Fitting a minibinder to a nicotinic acid mononucleotide adenyltransferase

A surface that mixes exposed hydrocarbon with charged side chains and open backbone poses a double problem: a binder must cover the nonpolar parts without stranding polar groups away from water. This site, on nicotinic acid mononucleotide adenyltransferase from Balneolaceae, presented such a mixture across strands, loops and helices.

Target sequence: MKKYIFTLFVFLAATLSTTNAQQTITSTENEKKVTHVIGNHYDVVYTDEEGNVLQKGQYFKVGERLKPHGIWKLYDHNTFELVTTAKYDKGDQLWVETIIDGQKIKIDKYQLLVKRLEDRIAALEKQVNESELE

Starting minibinder, 91 residues: MSAREKERRILRELEEAAEEIARNPSPNSELVLEVLKVVMKRLRRRIRAGGPPEVSEATARRYRAILRHAIWSYRRGDRPVSDGDDDDALQ

This is the structural model for those sequences.
Amino acid sequence: MKKYIFTLFVFLAATLSTTNAQQTITSTENEKKVTHVIGNHYDVVYTDEEGNVLQKGQYFKVGERLKPHGIWKLYDHNTFELVTTAKYDKGDQLWVETIIDGQKIKIDKYQLLVKRLEDRIAALEKQVNESELE
Amino acid sequence: MSAREKERRILRELEEAAEEIARNPSPNSELVLEVLKVVMKRLRRRIRAGGPPEVSEATARRYRAILRHAIWSYRRGDRPVSDGDDDDALQ
């Protein structure tokens, strides 16, 4: 089976569709409410039909685009426990924290950057050392 | 589909998504890929350990939610805002 980026997204949308696939968050099962706060800042809350919060966060408007901004929280749809917290800066994901098997996993953009720079420094030092041993 | 098969299915979906994102980078790809890598490692461990069906079902649902959020974050690096802001709804 050939895998295309378009086919992958269609497949993932179909798996969401087991709950009402069309425009999933605007379906009769769930509701999304976006509220203008001030300036370019918007709040968003996503609830089920019973009013339980499933997700909430903020957007920041850049031109005609609403970009995820600030702290976003995702809740379990069955237990309503907090599952994931993430931070965005105008669409740029800075970190994410998720709970799996009672353990918290945090992945931070700047920690990844530091690791990449450390790896690059180590590689350059190796090149210099090999050059000096000639 | 058994609960164990659901876990293996979501593992395949996670692997496929990570491969696709790696081939088609976006501004959020590095962080998204690291999340997926950690998540897949834990899911593989869960599958090897086994467990009761209702624990396996809850596990599959949790990992699917994480995958949806990863895809959503990946897309937000290079997509315009759609009308209604809900083309990637997280569930």
């Amino acid at each position: 089976m050939k895998k295309y980026i378009f086919t992958l997204f269609v497949f993932l949308a179909a798996t969401l569709s087991t709950t009402n696939a069309q425009q999933t968050i605007t379906s009769t099962e769930n509701e999304k409410k976006v509220t203008h706060v001030i300036g370019n800042h918007y709040d968003v809350v996503y609830t089920d039909e019973e009013g339980n919060v499933l997700q909430k966060g903020q957007y920041f408007k850049v031109g005609e685009r609403l970009k995820p901004h600030g702290i976003w929280k995702l809740y379990d749809h069955n237990t309503f426990e907090l599952v994931t917290t993430a931070k965005y800066d105008k669409g740029d994901q800075l970190w994410v924290e998720t709970i799996i098997d009672g353990q918290k996993i945090k992945i931070d953009k700047y920690q990844l950057l530091v690791k990449r720079l450390e790896d690059r420094i180590a590689a350059l030092e190796k090149q210099v050392n090999e050059s000096e041993l000639e | 589909m058994s609960a164990r098969e659901k876990e293996r299915r979501i593992l395949r979906e996670l692997e496929e998504a990570a491969e696709e994102i790696a081939r088609n980078p976006s501004p959020n790809s590095e962080l998204v890929l690291e999340v997926l890598k950690v998540v897949m490692k834990r899911l593989r461990r869960r599958i090897r350990a086994g467990g009761p069906p209702e624990v396996s079902e809850a596990t599959a649902r949790r990992y699917r939610a994480i995958l949806r959020h990863a895809i959503w974050s990946y897309r937000r690096g290079d997509r315009p805002v759609s009308d209604g802001d809900d083309d990637d709804a997280l569930q």

All structures and binding changes were computed by a model rather than measured. Each step applied edits to the template, meaning the best binder so far.

Step 1 was Tyr74Leu + Gly84Glu. Tyr74, in the binder's third helix, had rested on target Phe9, while loop residue Gly84 had no steady partner. Predicted binding was greatly reduced. Neither new side chain held a contact, so lost aromatic packing may have contributed.

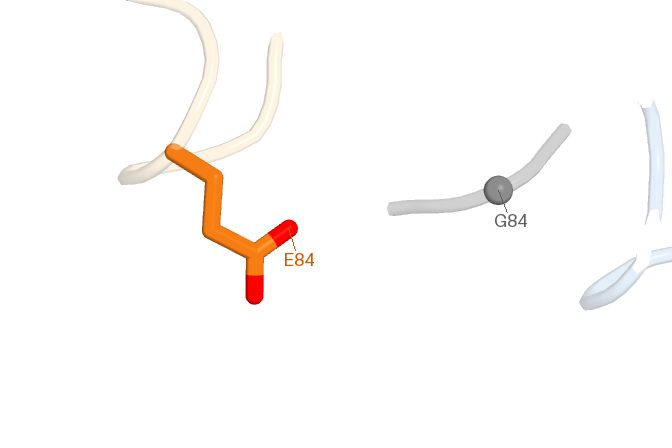
Gly84Glu, with the old side chain gray and the new orange; target residues, blue in other close-ups, are too distant to appear. The close-ups each come from a single predicted structure, whose polar contacts are dashed; only those that persist from model to model count as bonds in the text.

Step 2, Val35Glu + Arg42Met, altered the second helix. Val35 had touched target Val96 and Ile107; Arg42 had lain against target Ile100 and Ile105 and hydrogen-bonded to Gln103. The modelled interface deteriorated severely, leaving no reliable pose. Placing a carboxylate against hydrocarbon was a plausible cause.

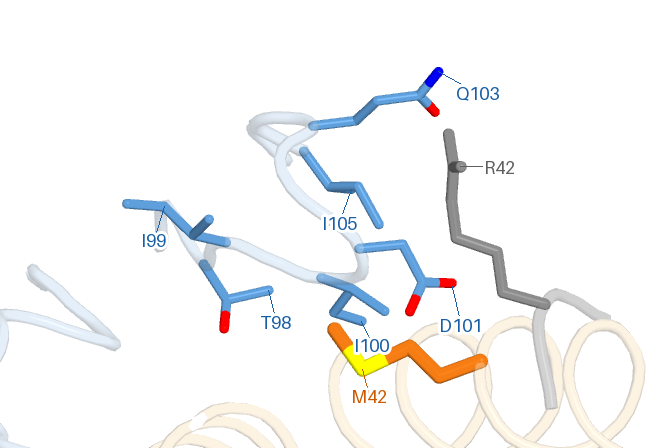
Arg42Met on the template's pose, near target Ile100, Gln103 and Ile105.

In step 3, Glu30Arg + Arg79Tyr replaced a second-helix glutamate that met target Leu112 and paired with Arg116, and a loop arginine that grazed target Arg65. The pair was predicted to weaken binding sharply. Tyr79 reached target Lys32, Tyr59 and Leu66, but Arg30 held nothing. Charge reversal beside target Arg116 probably outweighed those gains.

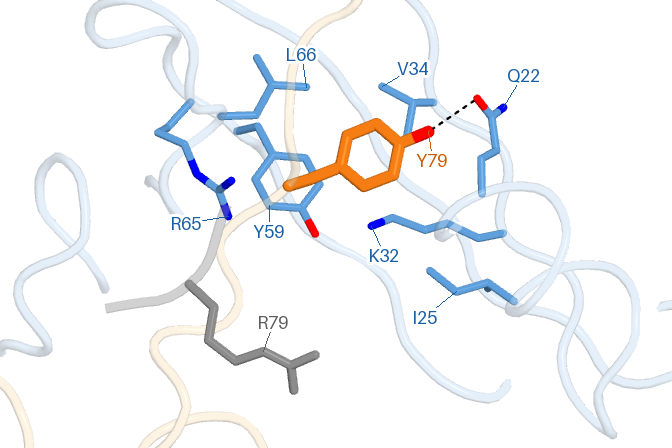
Arg79Tyr among target Lys32, Tyr59, Arg65 and Leu66.

Step 4 put Tyr63Ile + Ala65Gly in the third helix, where Tyr63 had covered target Ile100 and Ala65 lacked a steady contact. By the model, this variant was far less likely to bind. Ile63 lost that packing, and flexible glycine may have loosened the helix.

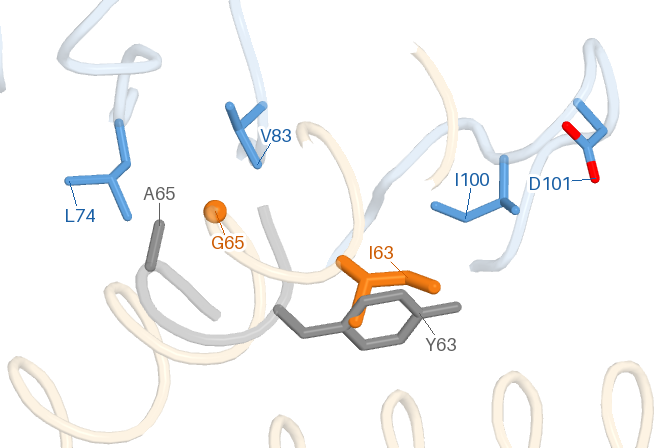
Tyr63Ile + Ala65Gly with target Leu74, Val83, Ile100 and Asp101.

Step 5 tried Asn28Lys + Trp72Val. Loop residue Asn28 had hydrogen-bonded to the target backbone at Gly91 and Gln93, and the third-helix tryptophan had nestled against target Pro68, Trp72 and Tyr88. Predicted binding fell steeply, and no dependable pose emerged. Valine was perhaps too small for that cluster of rings.

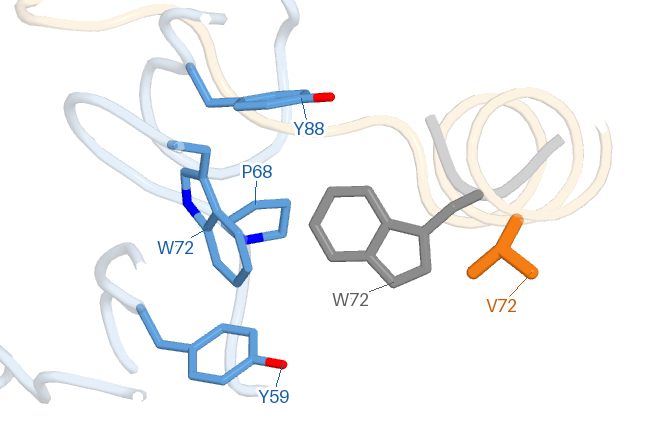
Trp72Val on the template's pose, near target Pro68, Trp72 and Tyr88.

Step 6 was Glu20Leu + Arg61Gln. First-helix Glu20 had leaned on target Ile5 and Leu8; third-helix Arg61 had brushed target Asn78. Predicted binding was reduced. Gln61 stayed marginal, and Leu20, although nonpolar, failed to hold the nonpolar partners, for no evident reason.

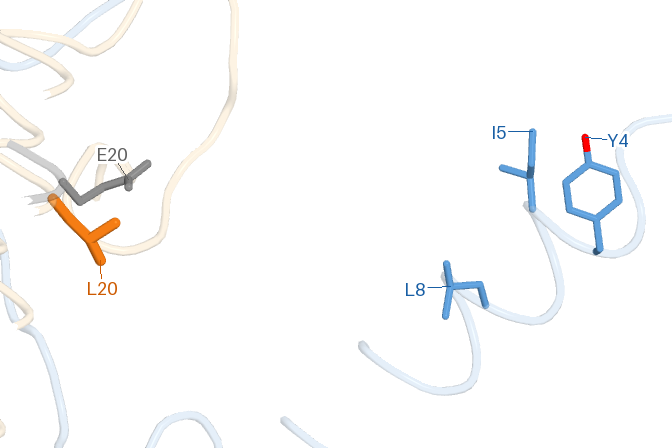
Glu20Leu beside target Tyr4, Ile5 and Leu8.

Step 7, Val35Leu + Thr59Asn, exchanged the valine on target Val96 and Ile107 and an unengaged third-helix threonine. The modelled interface improved, and both edits entered the template. Leu35 kept the same partners, Asn59 grazed target Asp101, and a shift brought binder Ala65 and His69 onto target Val83. Leucine may have filled the hydrophobic patch better, though neither edit was tested alone.

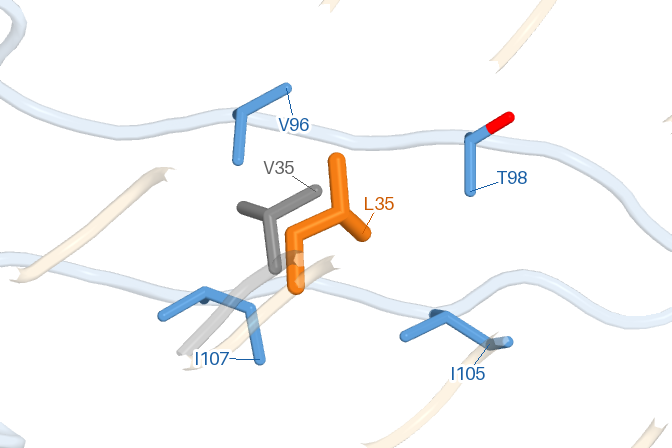
Val35Leu against target Val96, Thr98, Ile105 and Ile107.

Step 8 introduced Val32Tyr + Ser73Lys. Second-helix Val32 had skimmed target Gln93, and third-helix Ser73 had hydrogen-bonded to target Tyr88 and Gln93. The edits were predicted to destabilize the complex greatly. Tyr32 met target Gln93 and Val96, and Lys73 met target Gln55 and Leu74, but binder Asn28 lost its hold. Crowding around target Gln93 was a possible explanation.

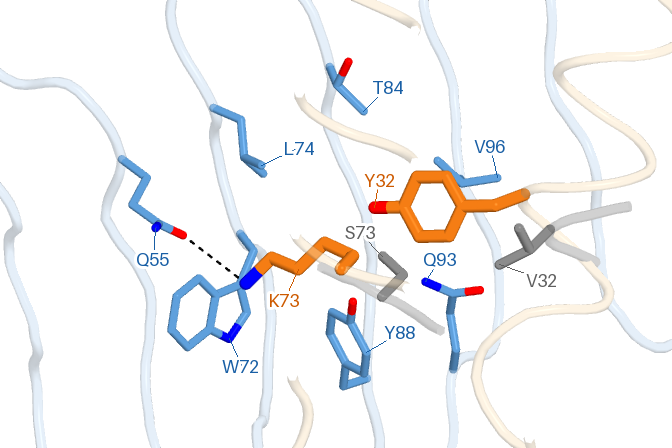
Val32Tyr + Ser73Lys with target Gln55, Leu74, Tyr88, Gln93 and Val96.

Step 9 was Arg62Ile + Asp83Leu. Third-helix Arg62 had formed a salt bridge with target Glu81, touched Val83 and hydrogen-bonded to the backbone of Leu82 and Ile99; binder Asp83, in a loop, had no steady partner. Predicted binding dropped heavily, with no trustworthy placement. Isoleucine's inability to replace those polar bonds probably mattered.

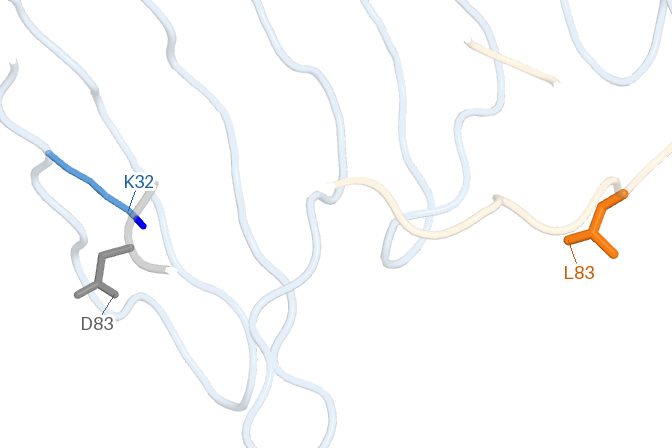
Asp83Leu on the template's pose, near target Lys32.

In step 10, Val39Lys + Asp83Gln changed the same aspartate and a second-helix valine lying on target Ile100. The model judged binding far less likely and could not place the binder with confidence. A charge on a hydrophobic contact seemed the likelier cause, although a role for binder Asp83 was not excluded.

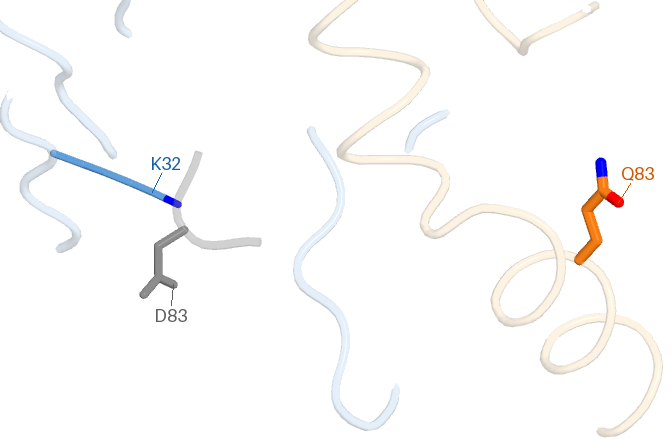
Asp83Gln on the template's pose, near target Lys32.

Step 11 combined Leu31Phe + Arg62Lys. Second-helix Leu31 had sat among target Gln93, Leu94, Trp95, Ile107 and Lys109, while binder Arg62 held its polar network. The modelled interface deteriorated markedly. Phe31 added target Asp108 and Leu112, but Lys62 only brushed target Glu81 and Val83, and binder Asn28 disengaged. Charge alone apparently could not replace arginine's branched hydrogen-bond donor.

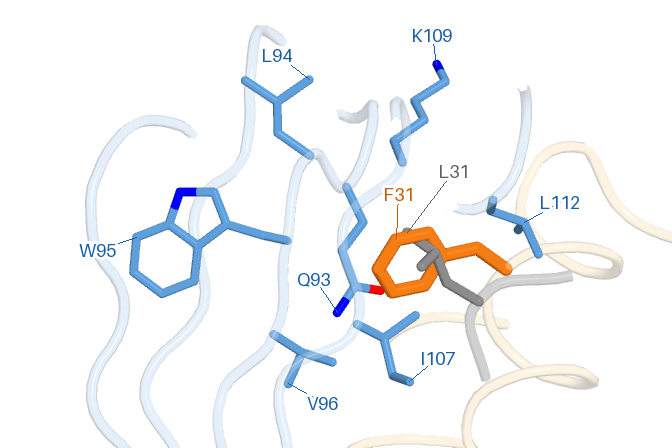
Leu31Phe among target Gln93, Leu94, Trp95, Ile107 and Leu112.

Step 12, Leu31Phe + Arg42Met, changed that leucine along with the arginine that touched target Ile105 and bonded to the Ile100 backbone. It was predicted to weaken binding, though less than step 11. Phe31 again spread more widely, and Met42 lay on both target isoleucines without the hydrogen bond. The extra contacts evidently did not ensure a better fit.

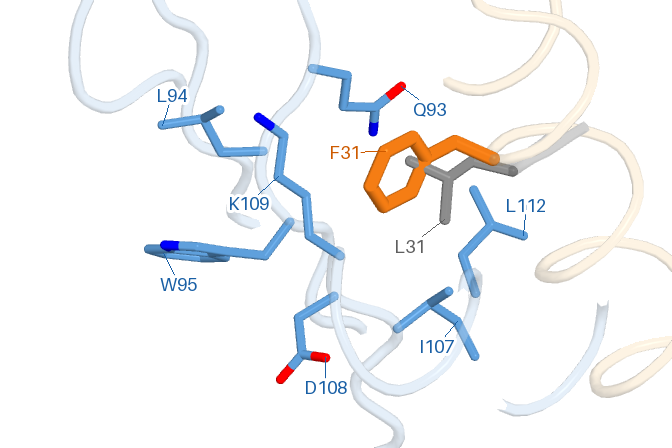
Leu31Phe beside target Trp95, Ile107, Asp108 and Lys109.

Step 13 applied Asn28His + Leu31His to the residues that gripped the target around Gln93. Predicted binding was much reduced. The binder adopted a different pose in which neither histidine kept a partner, suggesting that polar rings suited this patch poorly.

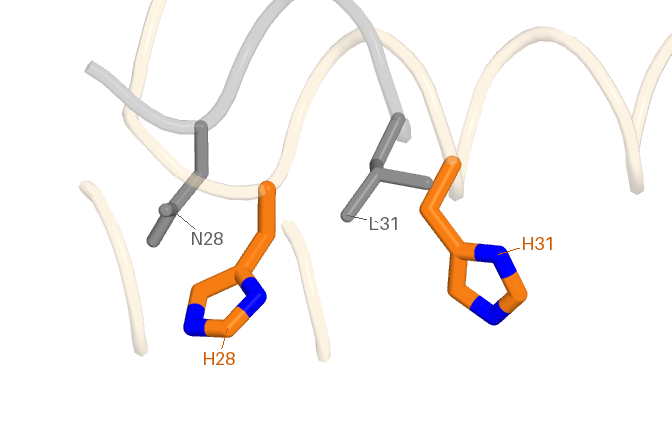
Asn28His + Leu31His, with no target residue near enough to draw.

Step 14 was Arg42Tyr + Trp72Phe, at the contacts with target Ile100 and Ile105 and with target Pro68, Trp72 and Tyr88, respectively. Predicted binding was essentially unchanged, and the template stayed. Both new rings met those same partners, so large side chains seemed able to substitute.

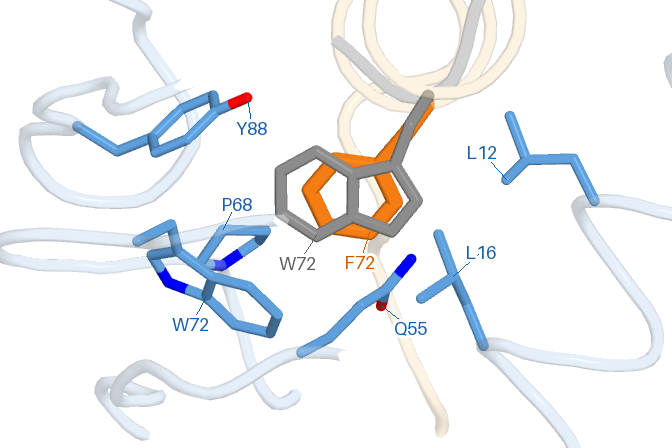
Trp72Phe facing target Pro68, Trp72 and Tyr88.

Step 15, Arg42Asn + Ala65Gly, changed the same arginine and the alanine now on target Val83. The pair was predicted to destabilize the complex. Both replacements made only glancing contact, and binder Arg62 lost its salt bridge. Shorter reach or a looser helix could have been responsible.

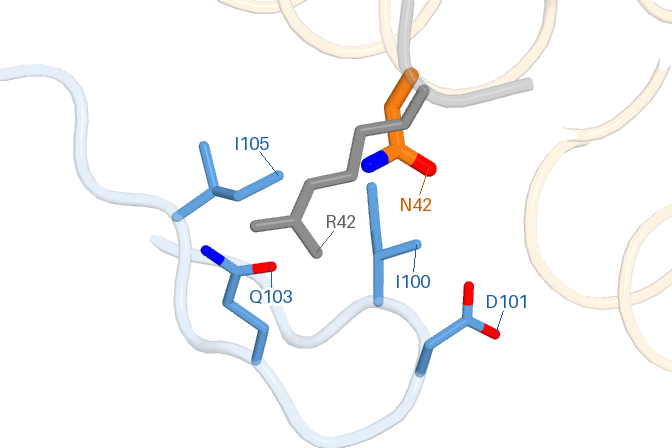
Arg42Asn near target Ile100, Asp101, Gln103 and Ile105.

Step 16 tried Ser73Gln + Arg76Leu. The serine had bonded to target Tyr88 and Gln93, and the loop arginine had touched target Pro68. Predicted binding improved, and both edits joined the template. Gln73 kept the bond to target Gln93 and reached Leu74, while binder Leu76 covered target Pro68, Trp72 and Tyr88. Binder Trp72 moved to target Tyr46, Gln55 and Leu74. Leucine plausibly suited the ring cluster and freed the tryptophan, but the credit belonged to the pair.

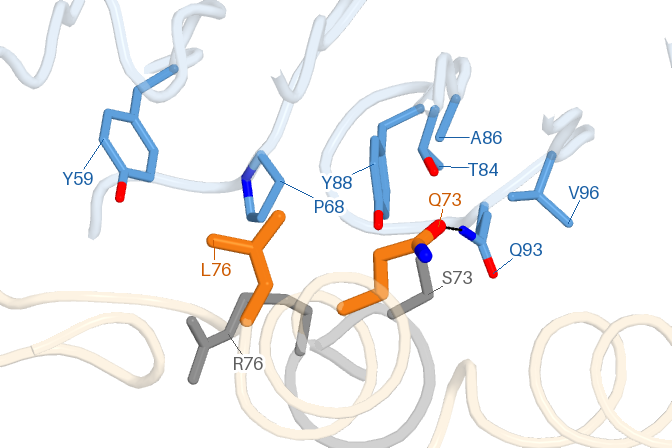
Ser73Gln + Arg76Leu with target Pro68, Tyr88 and Gln93.

Step 17, Trp72Arg + Pro80Val, replaced that relocated tryptophan and a loop proline grazing target Glu64 and Arg65. Predicted binding stayed about level, and the edits were not kept. Arg72 hydrogen-bonded to target Gln55, perhaps offsetting lost packing, and Val80 remained peripheral. Binder Asn28 lost its backbone bonds without an evident net cost.

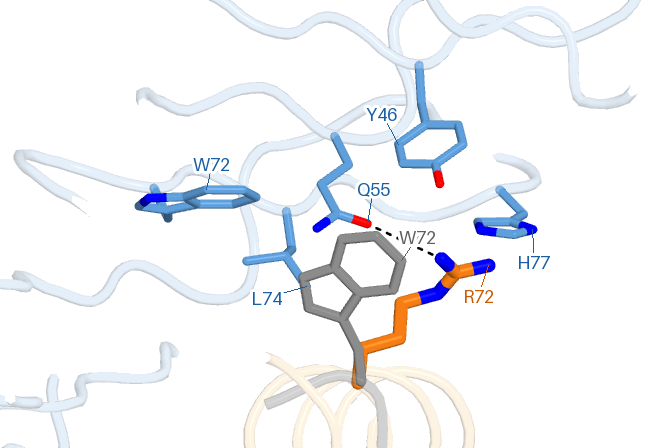
Trp72Arg near target Tyr46, Gln55 and Leu74.

The best design came from step 16, carried Val35Leu + Thr59Asn + Ser73Gln + Arg76Leu, and was predicted to bind far better than the start, with a confidently modelled interface.

Final sequence: MSAREKERRILRELEEAAEEIARNPSPNSELVLELLKVVMKRLRRRIRAGGPPEVSEANARRYRAILRHAIWQYRLGDRPVSDGDDDDALQ

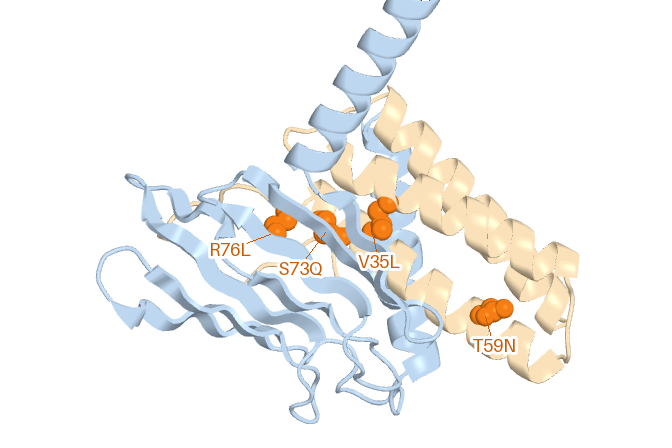
The final complex, with the target pale blue, the binder pale orange and the changed side chains as orange spheres.

The predictions, all drawn from paired edits, favored an aliphatic face of binder Leu31, Leu35 and Val39 over the target strands bearing Val96, Ile100 and Ile107. Around it they favored binder Glu30 opposite target Arg116, arginine at binder position 62 for both charge pairing and backbone bonding, and tyrosines at 63 and 74. Neutral Gln73 with nonpolar Leu76 suited the region around target Tyr88. Binder positions 42 and 72 tolerated some other large side chains. The model disfavored variants that put charge on the aliphatic face, reversed the charge at binder position 30, placed rings at 31 or 32, or introduced glycine at 65.